Client: The target is mouse General transcription factor IIH subunit 3: MAADEDELNLLVIIVDTNPIWWGKQALKESQFTLSKCMDAVMVLANSHLFMNRSNQLAVIASHIQESRLLYPGKNGGLGDFFGDPGNALPDCNPSGSKDGKYELLTVANEVIAEEIKDLMTKSDIKGQHTETLLAGSLAKALCYIHRVNKAVKDNQEMKSRILVIKAAEDSALQYMNFMNVIFAAQKQNILIDACVLDSDSGLLQQACDITGGLYLKVPQMPSLLQYLLWVFLPDQDQRSQLILPPPIHVDYRAACFCHRSLIEIGYVCSVCLSIFCNFSPICTTCETAFKISLPPVLKAKKKKQKVSL

The starting minibinder is: MSDDRKEKLARVLREEIEAILEAIQDNPDNPPNVRFFLRLLRKVVEALLEIKGDDDVEVDVSLKDGKVQIIFRRV

Backbone model:
């Protein structure tokens, strides 16, 4: 396993902590709460850290008023965020014993629990904004990834991915900022994965498709943990060796807004009516094969090339 | 590490083990994915043993007859 020590694997988890959406779940007497969502996130984070000693973690809460870095916390995160992100441990090691290699896990669990509690109890909700600030959270993730990359030694290689756990519906008002961040992620070879709890997100479907990440709407919220582990724990390289849920079909009408002038000419699937900017012999939505007629000149037999029936 | 912190961490590790076992049970007919989770499960069980002071125990995790089997060997 010597090759694992030369490869850094950063996972940035963005959790939708929209207090209005989670408040509505509590009013419906849903048994799936933000606390249970965070428990599943912590199991995923712990599993990631157990996979390899060199694995890196960040957790960001996406709220209606702010994006907050839950881990690394203020002491480690702030200093490392502006300088060297190599030291994420904010406290001393009081034991100094054989237990020390697992103290990172304990610190991460405690810091995340403290920061999420602070966010949800001290945030001032005046009803100005009701929509999750996802684009800002993604931008914060990219900034963090950039700073970690600056600390990577010349003989090491970093791979990075972002997992978005989305609860609330998309905001159409954030479309331009969202697309700018997605293209920035694509340019930096950063995958964006998405796990959606309730309503499908066209924005995240596009983010996953553009960056090469995975999109999944969980069938039932209580099963979130199983899907986080099964689908989103494996990294980019491990995914090729695993059996994962089939790719979703992406509705590119919003992506066509990004290409604007190109939307005037498109290809329409006659079966599912999906619109594509480029021709494809197979519809990527419904997998219907389009019939292609070759010009007579291209056919193999000469008499058929002119009047092939 | 204090006894209180060790108990907290052990509780986290037991919950982790339970979550991994549930993931395996829900997808028993998916051999590549099961092998991925068995490797993870072994690492977490080893961590729990180390916290409890059983550093000299080797752990082997396998799937037999649709059930997860954990074997402990003193090294």

Consultant: Every structure and effect here comes from computational prediction rather than measurement.

Client: Take R5E/E16N/D55S/R74K. In the binder's first helix, R5 meets target T106 and E110, and E16 meets V43 and S47. Loop residue D55 pairs with target K98, while strand residue R74 has no steady partner. Does this mutant gain or lose affinity?

Consultant: It loses predicted affinity. The salt bridges to E110 and K98 disappear, and N16 only grazes the target. Losing those charge pairs may explain it, though no substitution is isolated.

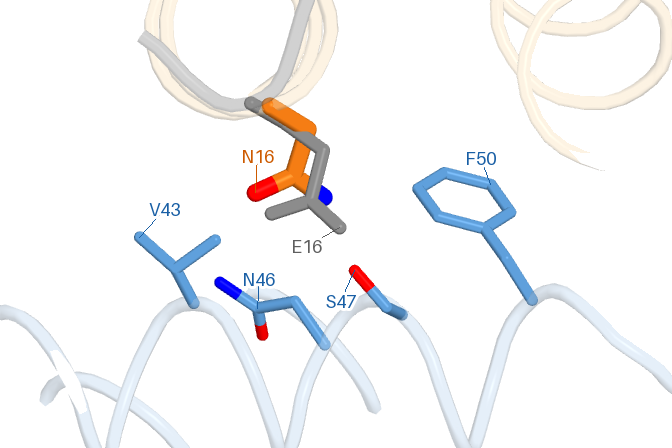
E16N near target V43, N46, S47 and F50, with the old side chain gray, the new one orange and target residues blue. In every panel, a dashed line is a polar contact in that particular model; the text counts only contacts that most of the models share.

Client: What does K8E/E16Y/N33H/I51V do to binding? Binder K8 brushes target E110, and E16 hydrogen-bonds to S47. In the second helix, N33 touches target W230, L242 and I243, and I51 touches Y102.

Consultant: It weakens predicted binding. Y16 and V51 keep their partners, but H33 gives up the hydrogen bond to the target's I243 backbone for one to W230's. Binder R5 also loses its bridge to E110, which the acidic E8 may repel.

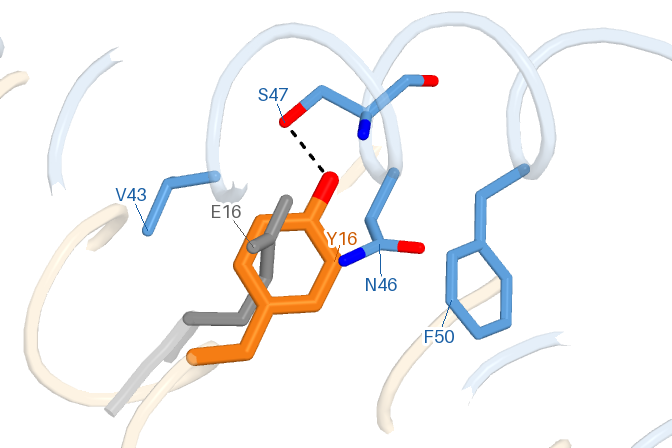
E16Y near target V43, N46, S47 and F50.

Client: Rate E15R, at a first-helix position with no steady target contact: helps, hurts or neutral?

Consultant: It is predicted to help, and this mutant becomes the parent sequence. R15 lies against target V43, and binder E16 gains a hydrogen bond to N46. Arginine's long stem probably covers the valine, and its charge may suit the target's nearby D39.

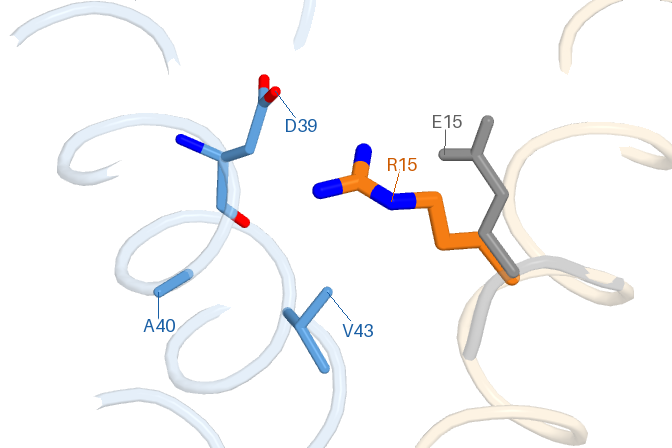
E15R near target D39, A40 and V43.

Client: Binder N30, in the loop between the helices, rests on target I243. Would N30L hurt how the binder sticks?

Consultant: Yes, it is predicted to hurt badly. The mutant has no reliable docked position, so contacts cannot tell us why.

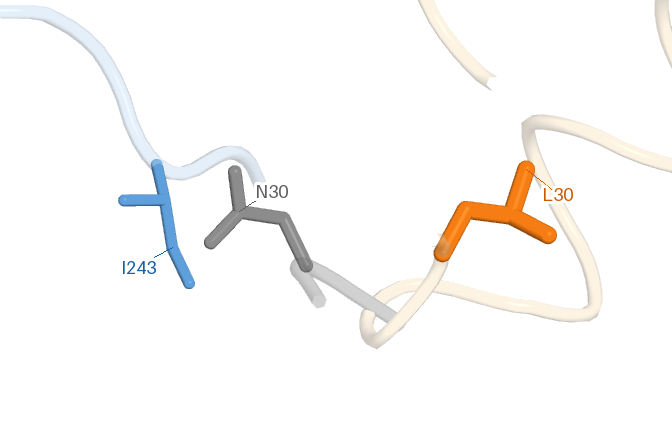
N30L near target I243, with the mutant laid onto the parent's pose.

Client: Binder E16 now touches target V43 and hydrogen-bonds to N46 and S47. True or false: E16N binds about as well as the parent sequence?

Consultant: True, as modelled. N16 keeps those hydrogen bonds and reaches the backbone of V43, suggesting that a neutral amide can do the glutamate's job. The parent sequence stays.

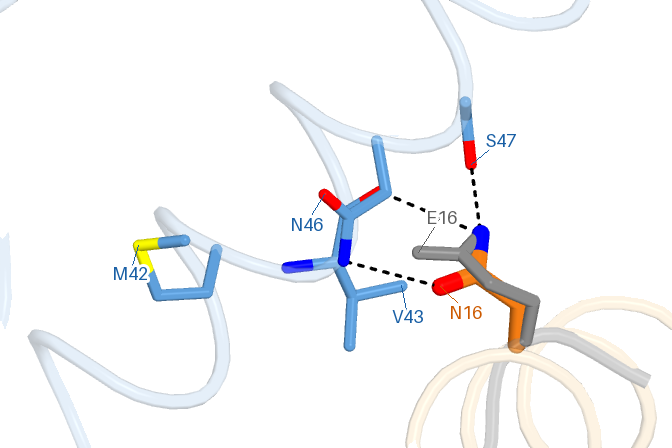
E16N near target M42, V43, N46 and S47.

Client: Does L9A/F37Y/L49Y/E50D gain or lose affinity? First-helix L9 touches target Y102 and L105. In the second helix, F37 sits on target L229 and W230, E50 meets K98 and Y102, and L49 has no steady partner.

Consultant: It loses computed affinity. Y37 adds hydrogen bonds to the target backbone, but A9 is too short to replace leucine's contacts, and D50 touches Y102 without the hydrogen bond. Lost hydrophobic packing is one plausible cause.

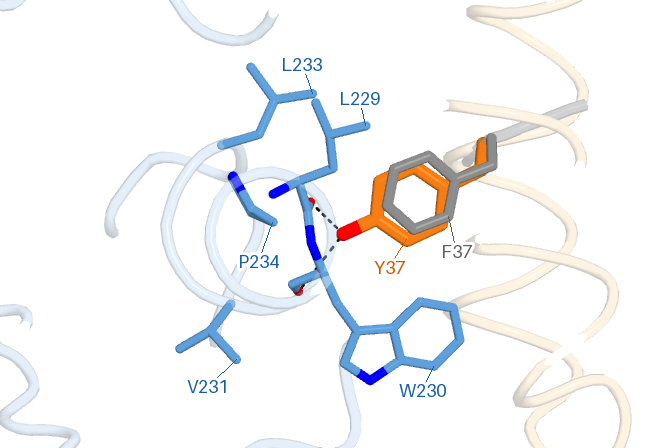
F37Y near target L229, W230, V231, L233 and P234.

Client: What does E16N/N27L/I51V do? Binder E16 bonds to target N46 and S47, loop residue N27 grazes W230, and I51 grazes Y102.

Consultant: Nothing notable; predicted binding holds steady, and the parent sequence stays. L27 settles against target Q226 and W230, and V51 against Y102, but N16 lacks the S47 bond and binder K43 loses its bond to the M51 backbone. Gains and losses may cancel.

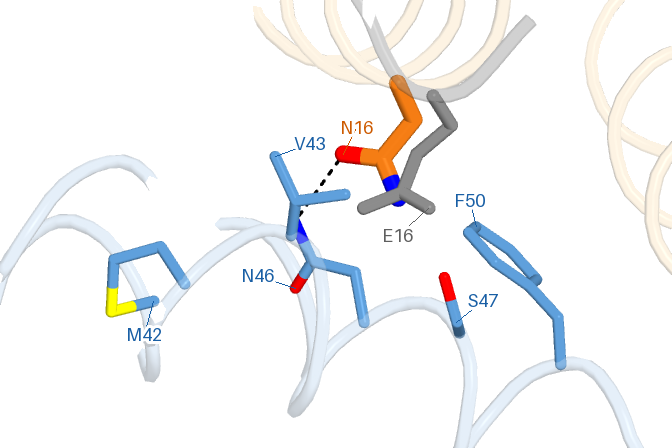
E16N near target M42, V43, N46, S47 and F50.

Client: Binder P32 opens the second helix and leans on target L242. How do you rate P32N?

Consultant: Neutral in the prediction, and not carried forward. N32 hydrogen-bonds to the backbone of target Q241, apparently a fair trade for the nonpolar contact.

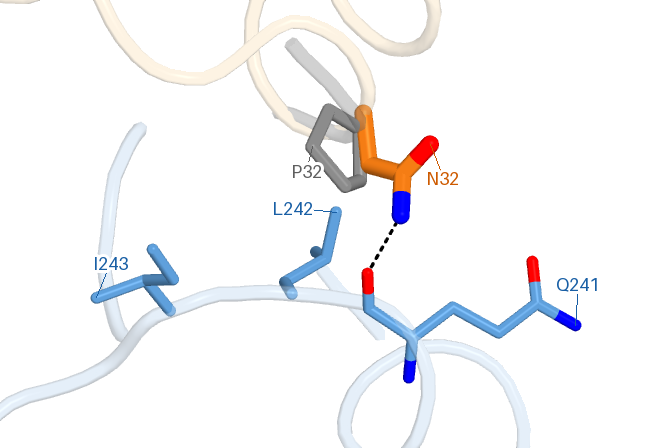
P32N near target Q241, L242 and I243.

Client: Would V12I/D26L/E50D hurt? In the first helix, V12 skims target N46 and N109, and D26 hydrogen-bonds to Q226. Binder E50 still meets K98 and Y102.

Consultant: No, it is expected to help, and this is the new parent sequence. I12 rests against target N109, L26 covers Q226, Y227 and W230, and D50 forms a salt bridge with K98 while bonding to Y102. Better coverage probably contributes, but the credit is shared.

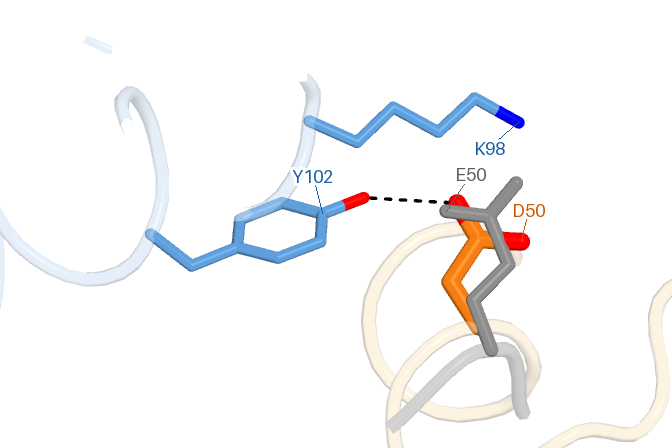
E50D near target K98 and Y102.

Client: Binder M1 brushes target D99, Y102 and E103, R15 lies on V43, and first-helix A23 on L229. True or false: M1Y/R15F/A23N binds about as well as its parent?

Consultant: False; it is predicted to bind far worse. The binder shifts, Y1 and F15 find no steady partners, and N23 meets target Q226 and W230. Losing the helpful arginine or crowding alanine's spot could be responsible.

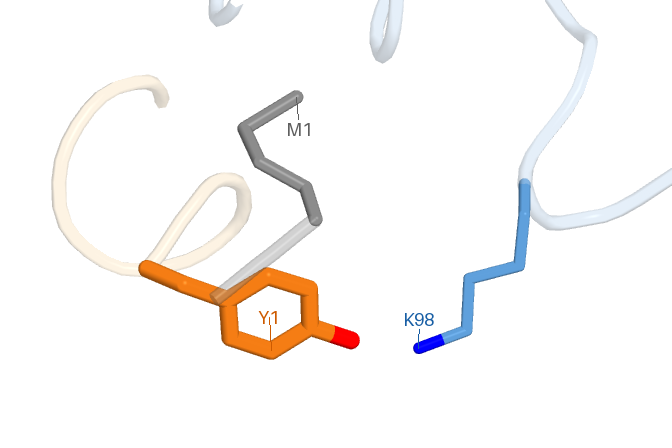
M1Y near target K98, with the old binder laid onto the new pose.

Client: Does L13I/E16N/N30L/V44L gain or lose affinity? Binder L13 and V44 touch target F50 from different helices, E16 bonds to N46 and S47, and N30 rests on I243.

Consultant: It gains predicted affinity and becomes the parent sequence. I13 and L44 both contact target F50, N16 bonds to S47, and L30 spans W230 and I243. The larger leucine may fit F50 more snugly. N30L alone fared very badly, so its effect seems to depend on the surrounding sequence.

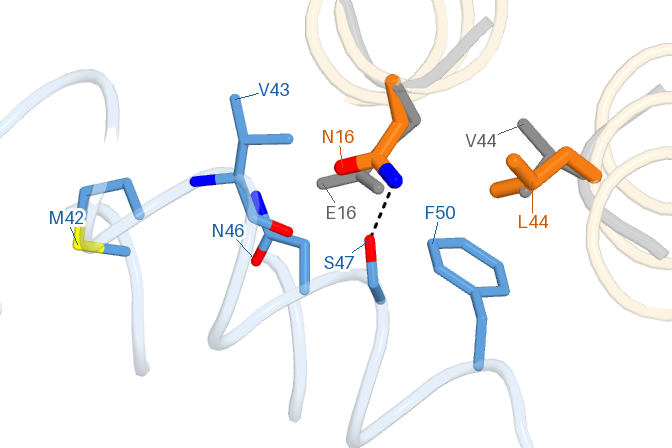
E16N and V44L near target M42, V43, N46, S47 and F50.

Client: What does L44V do, restoring valine beside target F50?

Consultant: It sharply weakens predicted binding, leaving no trustworthy pose. This isolates L44 as important in the current sequence, perhaps through its longer reach. Earlier parents docked with valine, so the need depends on context.

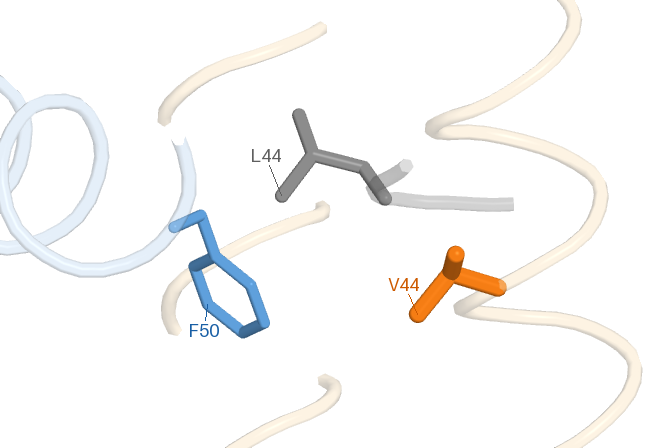
L44V near target F50, with the mutant laid onto the parent's pose.

Client: Rate N16Q/R39G/A47L/D50E. Binder N16 bonds to target S47. Along the second helix, R39 has no steady partner, A47 touches target F50 and Y102, and D50 holds K98 and Y102.

Consultant: It hurts, by prediction. Q16 adds hydrogen bonds and L47 keeps alanine's partners, but E50 only skims target K98. Glycine may also loosen the helix, and leucine may crowd the aromatic rings.

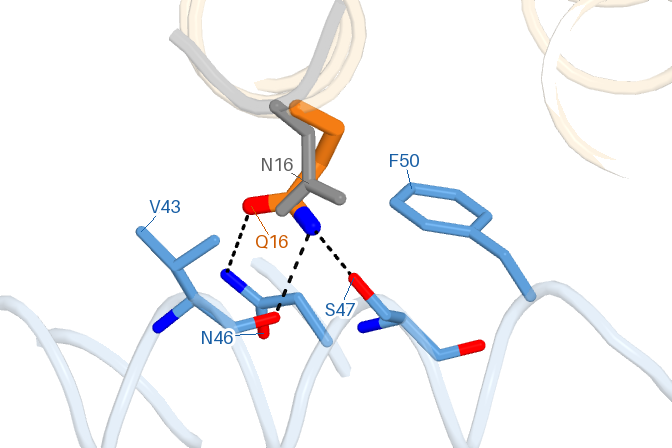
N16Q near target V43, N46, S47 and F50.

Client: Would P32N/R39E/I51V hurt? Binder P32 leans on target L242, while R39 and I51 have no steady partners.

Consultant: Yes, it is predicted to hurt. N32 again bonds to the target's Q241 backbone, E39 and V51 stay unengaged, and binder A23 loses its backbone bond to Q226. The contacts offer no clear explanation.

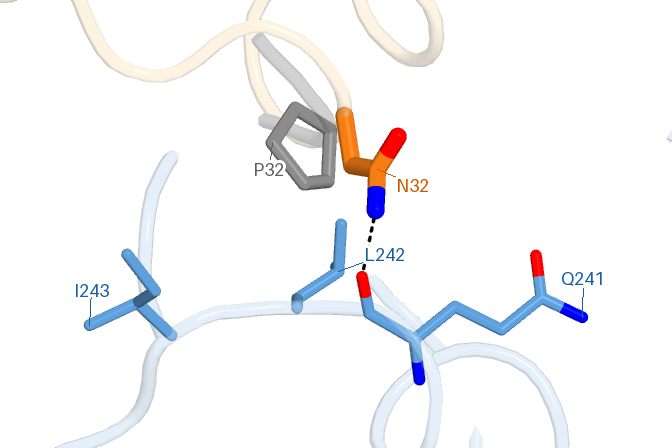
P32N near target Q241, L242 and I243.

Client: Binder D50 forms a salt bridge with target K98 and a hydrogen bond with Y102. True or false: D50F binds about as well?

Consultant: True, in the prediction, and the parent sequence stays. The new ring lies against target K98, D99 and Y102, so surface contact can apparently replace the polar bonds.

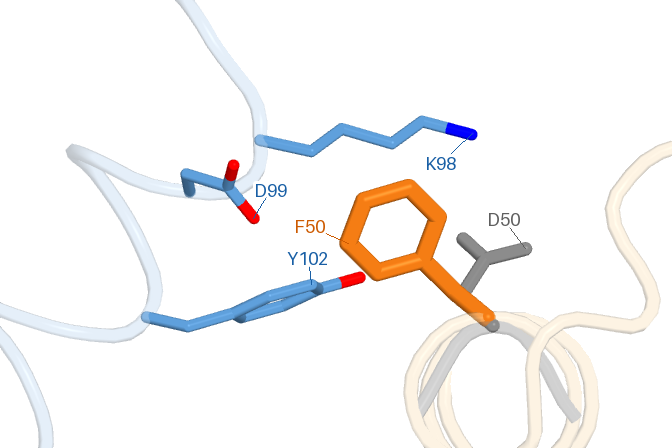
D50F near target K98, D99 and Y102.

Client: Does R5S/L38K/I51V gain or lose affinity? Binder R5 now pairs with target E103, while second-helix L38 and I51 have no steady partners.

Consultant: It loses a great deal of predicted affinity. V51 reaches target Y102, but S5 and K38 engage nothing, and binder R15, N27 and L30 lose contacts. The missing salt bridge may matter, or lysine may disturb the binder's own fold.

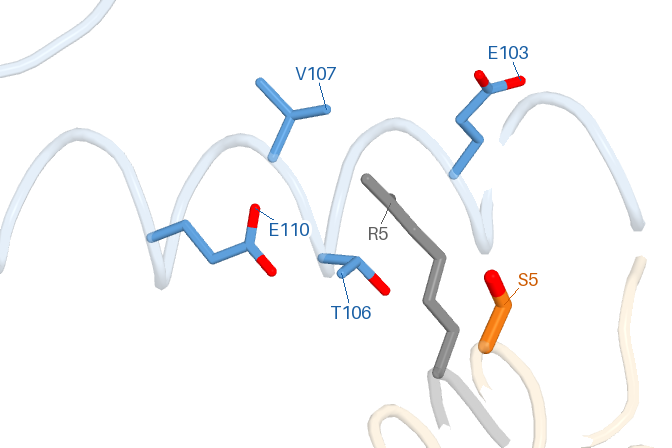
R5S near target E103, T106, V107 and E110.

Client: Which design comes out best?

Consultant: The one carrying V12I/L13I/E15R/E16N/D26L/N30L/V44L/E50D, predicted to bind far better than the start, with a confidently modelled interface: MSDDRKEKLARIIRRNIEAILEAIQLNPDLPPNVRFFLRLLRKLVEALLDIKGDDDVEVDVSLKDGKVQIIFRRV

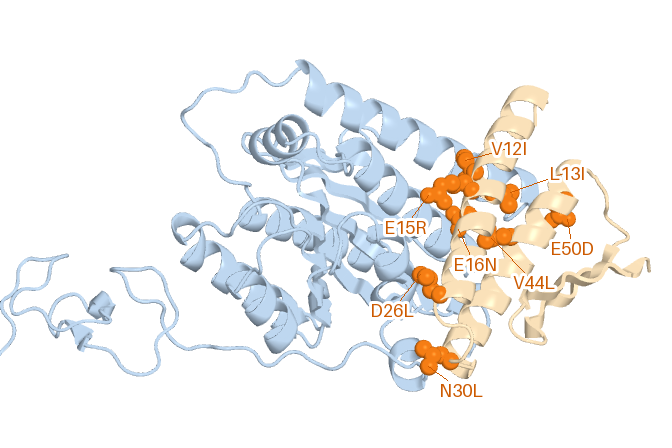
The final complex, with the target pale blue, the binder pale orange and side chains that differ from the start as orange spheres.

Client: What does this target want from a binder?

Consultant: The predictions favor hydrophobic coverage with polar contacts around it. Binder I13, L40, A47 and especially L44 surround target F50, while L9 and I12 cover Y102 and L105. Binder I20, L30, F36 and F37 cover the patch running from target L229 and W230 to I243, where N33 adds a backbone hydrogen bond.

They favor arginine at binder position 15, beside target V43, and keeping R5 and K8 opposite the target's E103 and E110. Position 16 accepts glutamate or asparagine for hydrogen bonding, 32 takes proline or asparagine, and 50 takes aspartate or phenylalanine.

They argue against shrinking L44 in this design or introducing L30 on its own. Removing R5, trimming L9 and enlarging A23 or A47 also look risky, though each appears only alongside other substitutions.